The target is a TonB C-terminal domain-containing protein from Stenotrophomonas. Its binding site combines strands, loops and a short helix.

Target sequence: MAVVCVVLVGCTGKAVRTGVAHEMILPEGAERTEVEDKQRFVMALPYRQPLPAYPAGGTALAAQLPVCVEFVVGEDGAVHSPRLLEGVPDCVAASQSGITPFVDAALAAVAQWQFFGAGMCTWQQEEAECSDGRAQVAPLAIRLSYRFRFHAGRAVAMERR

Starting 63-residue minibinder: KFFDLKDEEEFEELFEEIEEALEKGDFKEILELIFQVRNKPKYFDELVKRFDKLKRKYKKKKK

Backbone model:
């Protein structure tokens, strides 16, 4: 696997885009947080996740900028209501100067994401599992959060020829 | 319905069921079918490619 190096940022290409934060949220209501033995929550599964475009001229900020977004994955797998997630450690505040292009890039990216939706899987047979075809699946809309780290790679890439 | 996915023929049958479910808007059925294939990389990759095309085609029935 030659994930190693492209020229300037080859070695850092994967590291630059690793700012993923994922929080699982069960259906609301503390009264239904338990999952029974013949029941499993199955998380939404992304199958298309374009990365945010790095804003032109955006490298003037910090070495890394953690932009966090929140959205709902509907029962149909589409993303709804993407917004900036504030008030979480290691997430940029909306009041911070110069972040708008990065926030816009992150929101534009998640708006294009596609998932197979989440579901609550239930089965009757002791040895059965969600994947064996006899399970029943109840689709669920869920709220997900992701952290994008925008890295400029400026310390190295700027001086390499 | 359970698909063993032993060969290409069974995958085609599974995908036909997904097409029918999508036309009906039966997301429950779609998920049940997808759960059967998501651990089989060869078929899952093909399913994703075809499903993406099918969804775009359905969307272009503009009104």
């Amino acid at each position: 696997m030659a994930v190693v190096c492209v020229v300037l940022v080859g070695c850092t290409g994967k590291a630059v885009r690793t700012g993923v934060a994922h929080e699982m949220i069960l259906p609301e209501g503390a009264e239904r947080t338990e999952v029974e033995d013949k029941q499993r929550f199955v998380m939404a599964l992304p199958y298309r996740q374009p990365l945010p475009a790095y804003p032109a001229g955006g490298t003037a900020l910090a070495a890394q900028l953690p932009v966090c977004v929140e959205f709902v994955v509907g029962e149909d797998g589409a993303v709804h209501s993407p917004r900036l997630l504030e008030g979480v450690p290691d997430c940029v505040a909306a009041s911070q100067s110069g972040i708008t292009p990065f926030v816009d890039a992150a929101l534009a990216a998640v708006a294009q994401w596609q998932f197979f939706g989440a579901g609550m899987c239930t089965w009757q047979q002791e040895e059965a599992e969600c994947s064996d075809g006899r399970a029943q699946v109840a689709p669920l809309a869920i709220r997900l959060s992701y952290r994008f780290r925008f890295h400029a790679g400026r310390a190295v890439a700027m001086e390499r020829r | 319905k359970f698909f063993d996915l032993k060969d290409e023929e069974e995958f085609e049958e599974l995908f036909e069921e997904i097409e029918e479910a999508l036309e009906k808007g039966d997301f429950k059925e779609i998920l049940e079918l997808i759960f059967q294939v998501r651990n089989k990389p060869k078929y899952f990759d093909e399913l994703v490619k075809r499903f993406d095309k099918l969804k775009r085609k359905y969307k272009k029935k503009k009104k």

The binder's second and third helices lie against a hydrophobic surface formed by target V42, L45, Y47, F116, V137 and P139, bordered by target D76, R48 and the stretch from C130 to Q136. All structures and binding effects here are computed predictions, not laboratory results.

Mutations are always in the binder. Each candidate is made from and compared with the baseline, the best design so far.

## Candidate 1: K1L

Q: Binder K1, in the opening loop, only grazes target G133. What does K1L do?

A: It is predicted to diminish binding and is dropped. The candidate cannot be placed reliably on the target, so contacts offer no explanation.

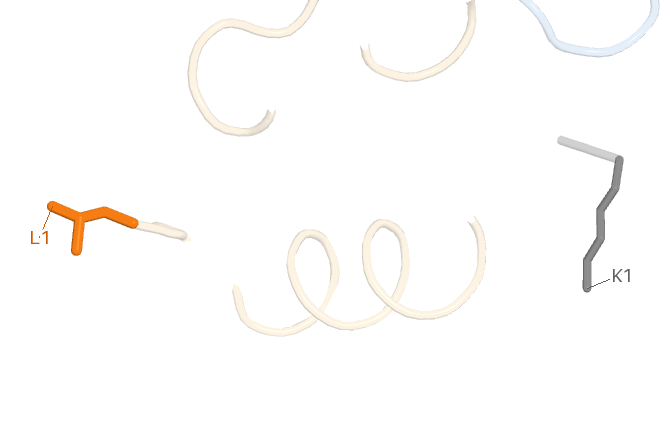
K1L laid onto the baseline pose, old side chain gray and new orange, with no target residue (blue in other close-ups) near enough to draw. Only one of the repeated predictions is pictured each time, with dashes for its possible hydrogen bonds; some don't hold up in repeat predictions, and the text doesn't count them.

## Candidate 2: K1T

Q: What if K1T replaces the same lysine near target G133 with a small polar residue?

A: This too diminishes predicted binding, with no dependable pose. Both replacements remove a positive charge, which may matter, and K1 stays.

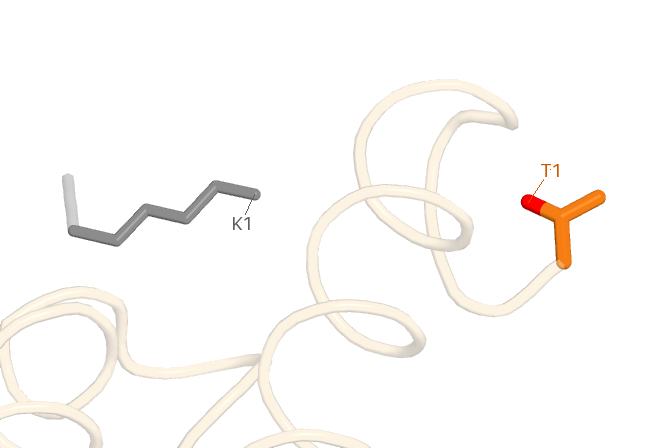
K1T laid onto the baseline pose, with no target residue near enough to draw.

## Candidate 3: F35W+F44Y

Q: Binder F35, in helix 2, rests on target V42, C130 and V137, while F44, in helix 3, meets target L45 and F116. How does F35W+F44Y fare?

A: The pair is predicted to diminish binding and is discarded. Its pose is uncertain. Added bulk or polarity may fit poorly, but neither mutation can be blamed individually.

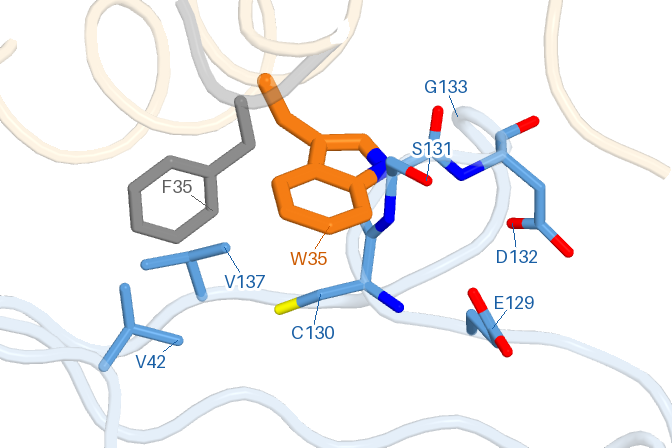
F35W laid onto the baseline pose, near target V42, C130 and V137.

## Candidate 4: F35H

Q: What happens when F35H alone changes the ring facing target V42, C130 and V137?

A: Predicted binding diminishes, so F35 stays. No reliable pose emerges, but histidine may be too small and polar for this hydrophobic patch.

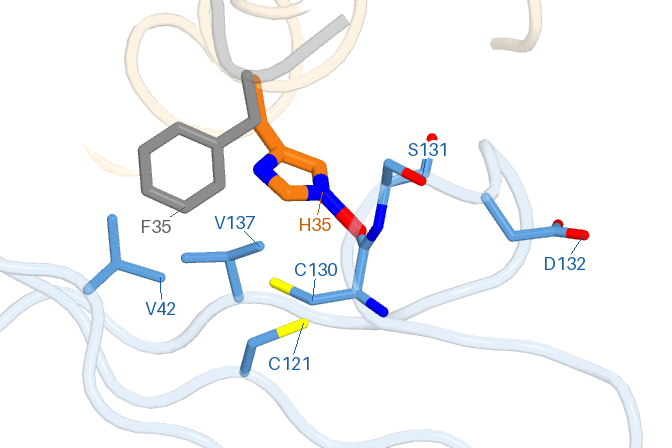
F35H with target V42, C130 and V137 among its neighbors.

## Candidate 5: F2Y+F51R

Q: Binder loop residue F2 touches target D132 and G133, and F51, in helix 3, lies against target Y47 and F116. What follows from F2Y+F51R?

A: Together they are predicted to diminish binding, and neither is kept. The pose is unresolved. Putting a charge against aromatic rings could be costly, though its effect is not isolated.

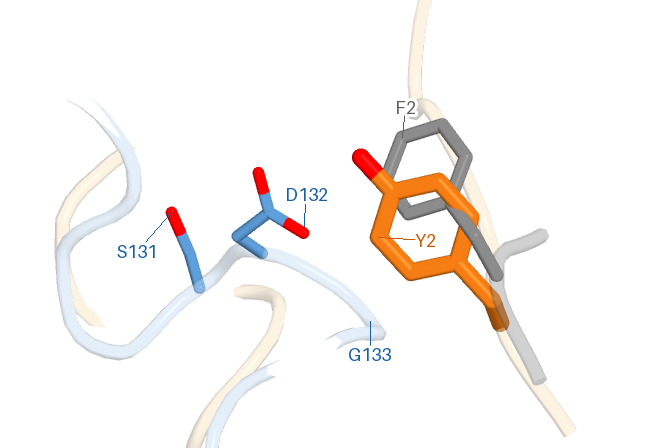
F2Y beside target S131, D132 and G133.

## Candidate 6: F44W

Q: Binder F44 sits against target L45 and F116. What does the larger ring of F44W do?

A: It is predicted to boost binding greatly and enters the baseline. W44 keeps the same partners, while binder L47 loses touch with target F116. The broader indole probably covers this hydrophobic surface more fully.

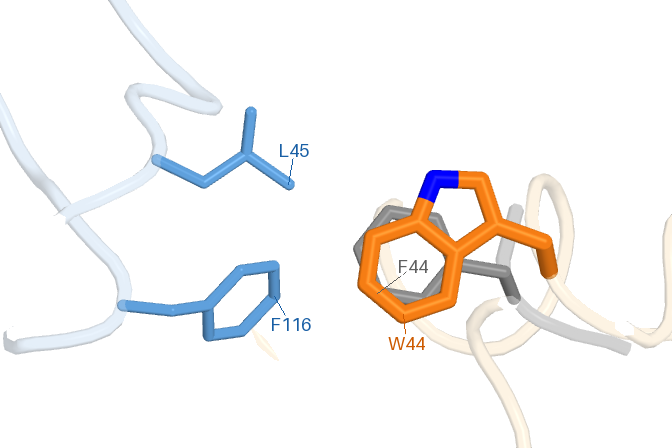
F44W against target L45 and F116.

## Candidate 7: F51I

Q: Binder F51 contacts target Y47 and F116. How does F51I, hydrophobic but ringless, compare?

A: Predicted binding diminishes sharply, and F51 stays. Without a trustworthy pose the reason is tentative, but these target rings may need an aromatic partner.

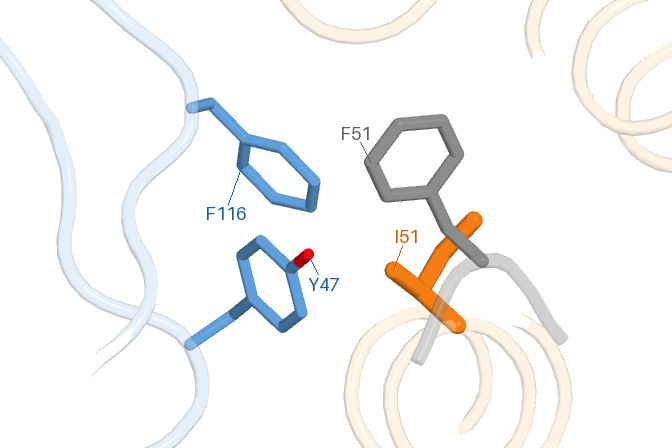
F51I beside target Y47 and F116.

## Candidate 8: R56I

Q: Binder R56, in helix 3, lies near the similarly charged target R48. What is the effect of R56I?

A: The mutation is predicted to diminish binding greatly and is rejected. No pose is dependable, and the known contact does not explain the loss, since removing a repulsion would ordinarily help.

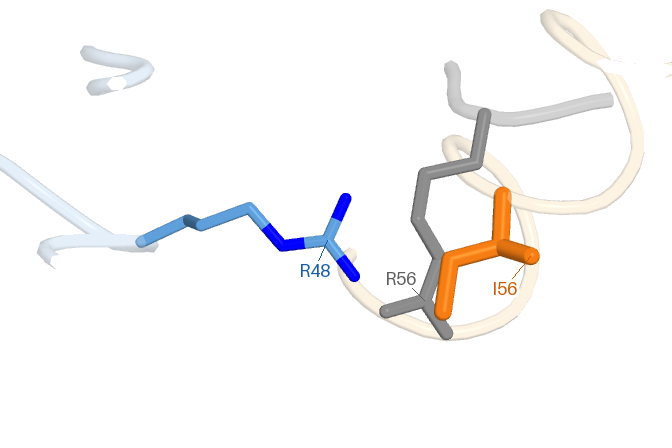
R56I near target R48.

## Candidate 9: N39S

Q: In the baseline, binder loop residue N39 hydrogen-bonds to target S131. What does N39S change?

A: A large drop in binding is predicted, so N39 remains. S39 has no consistent target contact, although binder L31 gains one with target F116. Serine is probably too short to maintain the hydrogen bond.

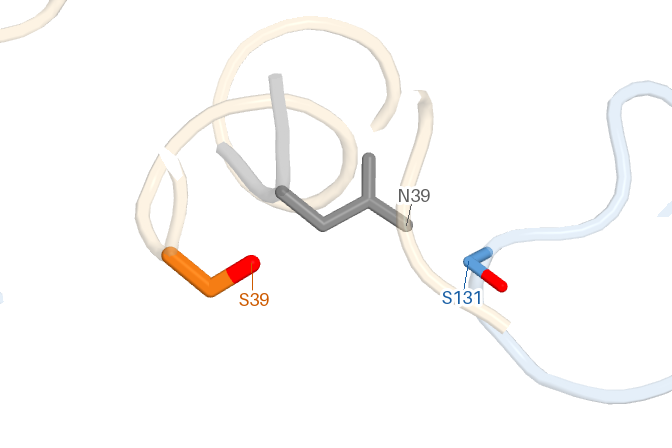
N39S near target S131.

## Candidate 10: F2H

Q: Binder F2 now leans on target D132. How does F2H fare?

A: It is predicted to boost binding and joins W44 in the baseline. H2 touches target G133 and hydrogen-bonds to its backbone. A ring with polar atoms may suit the accessible backbone at this glycine.

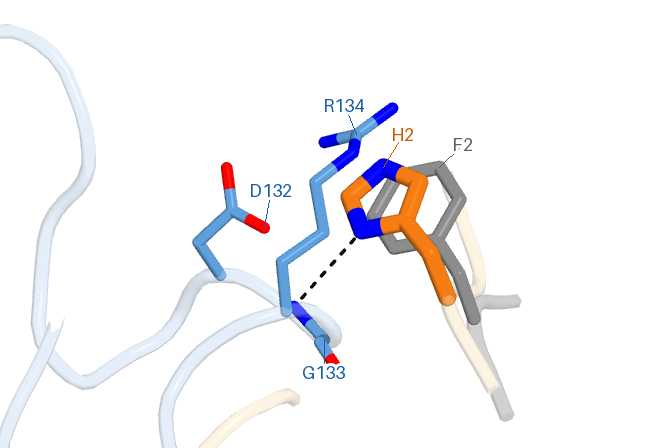
F2H beside target D132, G133 and R134.

## Candidate 11: F27L+R38I

Q: In helix 2, binder F27 contacts target E75 and D76, and R38 rests on target L45. What does F27L+R38I do?

A: The combination diminishes predicted binding and is set aside. Both new residues keep the old partners. Smaller side chains may cover them less well, but the responsible mutation is unknown.

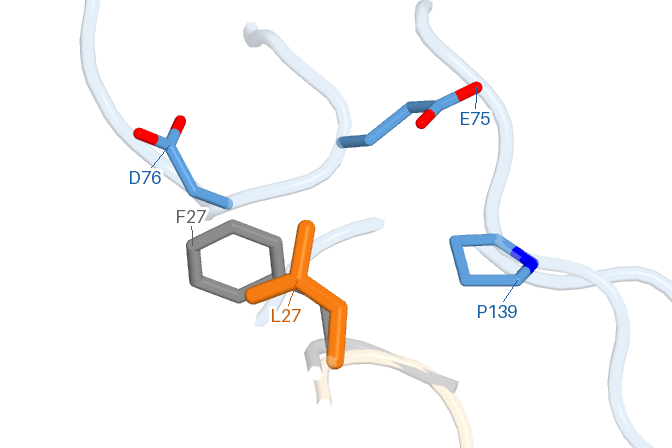
F27L with target E75, D76 and P139.

## Candidate 12: K55T

Q: Binder K55, in helix 3, currently hydrogen-bonds to the backbone of target D76. What comes of K55T?

A: Predicted binding is about unchanged, and the baseline keeps K55. T55 hydrogen-bonds to target Y47 and R48, and binder D52 gains a backbone hydrogen bond with that arginine. However, binder K59 approaches the same positive charge, and binder V48 leaves target Y47. Gains and losses may cancel.

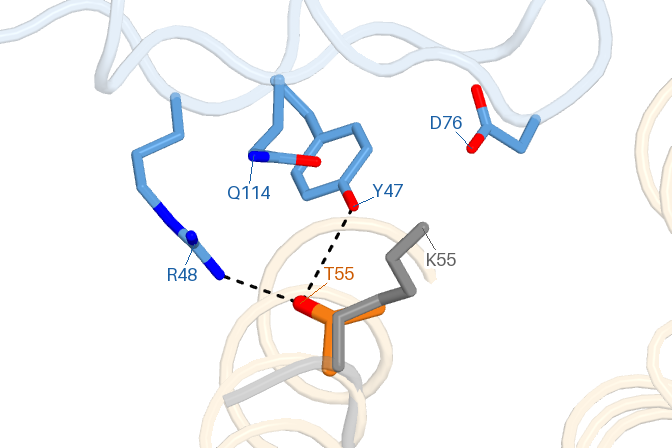
K55T among target Y47, R48, D76 and Q114.

## Candidate 13: R38K

Q: Binder R38 lies along target L45. What does the charge-preserving R38K do?

A: It is predicted to diminish binding, so R38 stays. K38 merely brushes target V42, suggesting that arginine's reach and flat end group matter beyond its charge.

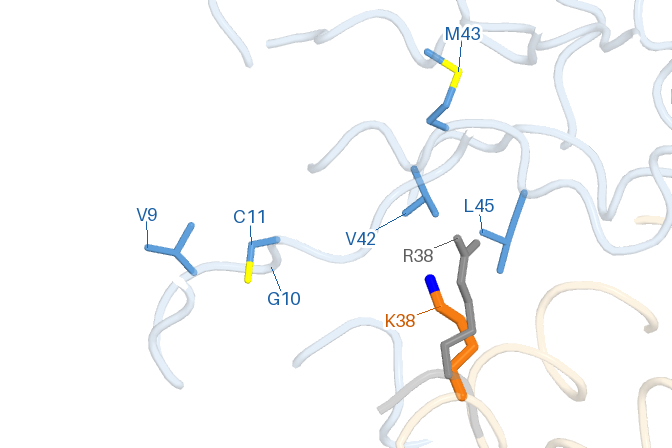
R38K with nearby target residues including V42, M43 and L45.

## Candidate 14: F35W+W44V

Q: Binder F35 meets target V42, C130 and V137, and W44 covers target L45 and F116. What if F35W+W44V enlarges one and shrinks the other?

A: Modelled binding diminishes greatly, and the pair is dropped. The pose is unreliable. Losing the indole at position 44 is a plausible cause, given candidate 6, though W35 may contribute.

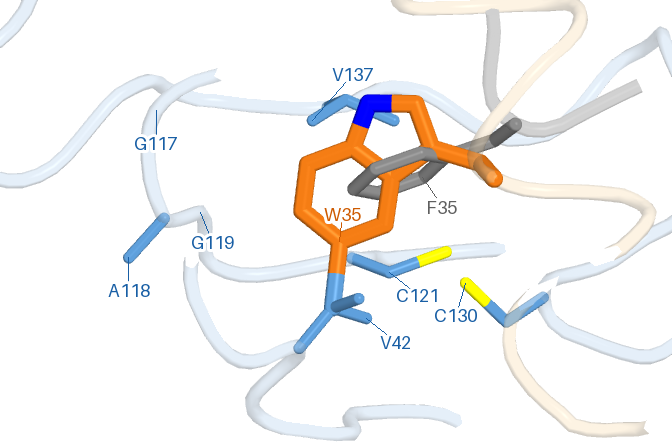
F35W near target V42, G119, C130 and V137.

## Candidate 15: Q36I

Q: Binder Q36, in helix 2, touches target G133. How does Q36I compare?

A: Diminished binding is predicted, and Q36 is retained. I36 still meets target G133, while binder L31 gains target F116 and binder F27 loses target E75. A flexible polar side chain may suit this edge better than a branched hydrophobic one.

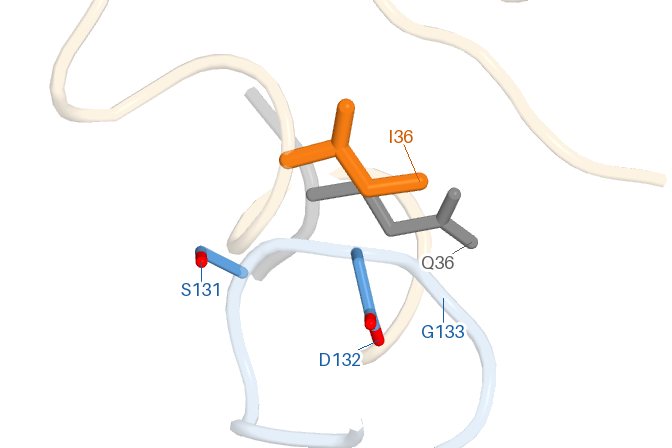
Q36I beside target S131, D132 and G133.

## Candidate 16: K59E

Q: Binder K59, in helix 3, scarcely reaches target Q114. What does the charge reversal K59E do?

A: It is predicted to boost binding and is carried forward. E59 forms a salt bridge with target R48, an attraction that probably outweighs the lost contact between binder V48 and target Y47.

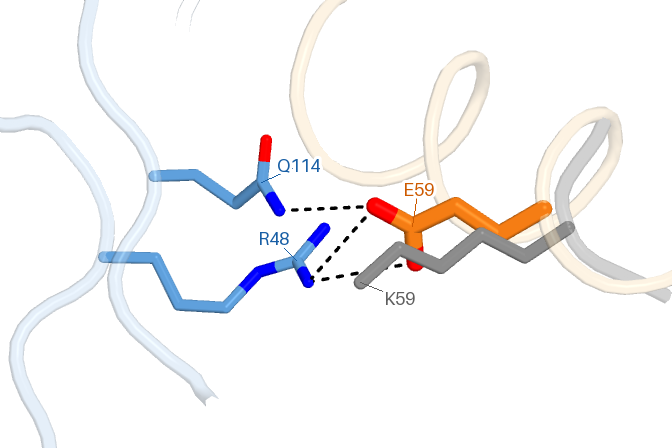
K59E with target R48 and Q114.

## Candidate 17: H2F+F51Y

Q: Binder H2 now only skims target D132, G133 and R134, while F51 rests on target Y47 and F116. What results from H2F+F51Y?

A: Predicted binding holds roughly level, so the baseline stands. F2 contacts target G133 and R134, Y51 keeps its aromatic partners, and binder N39 regains its hydrogen bond to target S131. Tyrosine seems tolerated at position 51, although the mutations could offset each other.

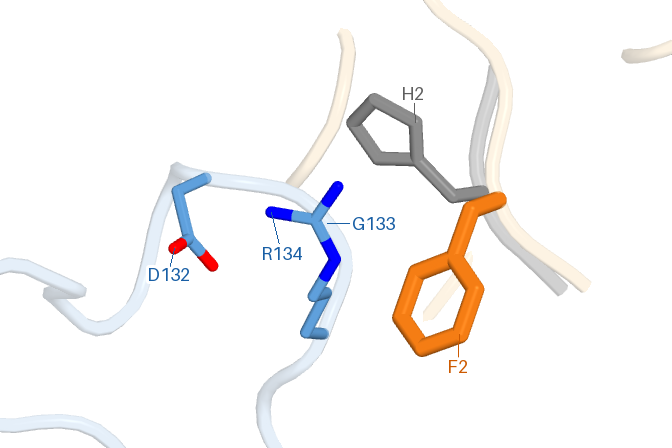
H2F beside target D132, G133 and R134.

## Candidate 18: V48I

Q: Binder V48, in helix 3, touches target F116. What does the extra carbon of V48I do?

A: It is predicted to diminish binding and is not kept. I48 still meets target F116, as binder L31 now does too. The contacts do not explain the loss, though crowding is possible.

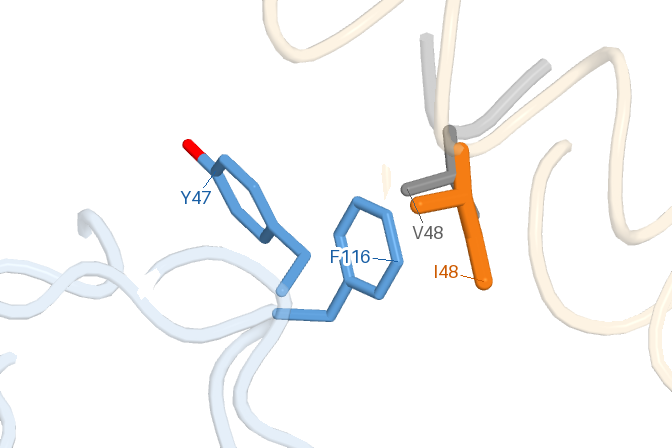
V48I next to target Y47 and F116.

## Candidate 19: I34V+F35Y

Q: In helix 2, binder I34 contacts target F116, and F35 lies on target V42, C130 and V137. How does I34V+F35Y fare?

A: The pair is predicted to boost binding and enters the baseline. Both residues keep their partners, and Y35 adds a hydrogen bond to the backbone of target G119. Binder L31 gains target F116, while binder V48 shifts from that ring to target Y47. Tyrosine may add a polar anchor without sacrificing packing, and valine may ease crowding, but neither is tested alone.

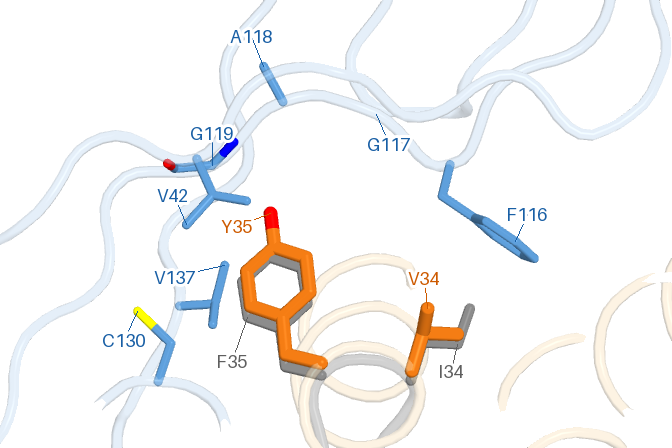
I34V+F35Y with target V42, F116, G119, C130 and V137.

## What the predictions favor

The best design is candidate 19, carrying F2H+I34V+F35Y+F44W+K59E, and it is predicted to bind far better than the start.

Final sequence: KHFDLKDEEEFEELFEEIEEALEKGDFKEILELVYQVRNKPKYWDELVKRFDKLKRKYEKKKK

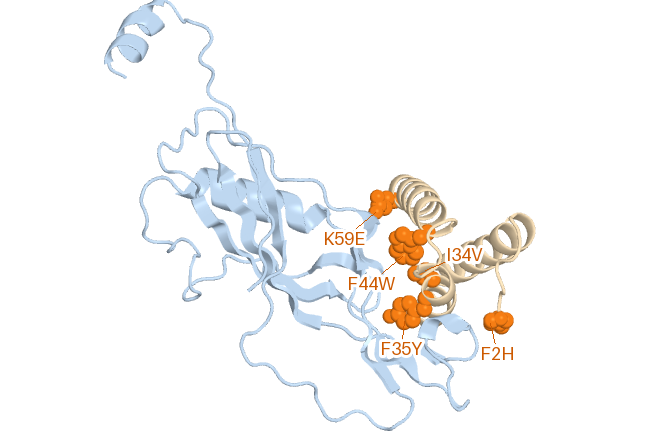
The final complex, target pale blue and binder pale orange, with side chains that differ from the start as orange spheres.

The predictions favor a hydrophobic core around target F116, with tryptophan at binder position 44, an aromatic ring at 51, leucine at 31 and compact valines at 34 and 48. Binder position 35 suits a six-membered aromatic ring against target V42, C130 and V137, with tyrosine favored in combination with V34.

At the rim, they favor polar partners: binder H2 for the backbone around target D132 and G133, and acidic binder D52 and E59 for target R48. They also favor retaining binder K1, Q36, R38, N39 and R56, even though both arginines sit near positive target residues.

Changes predicted to be worth avoiding include removing the ring at binder position 51, placing histidine at 35, enlarging V48 to isoleucine, and shortening R38 or N39.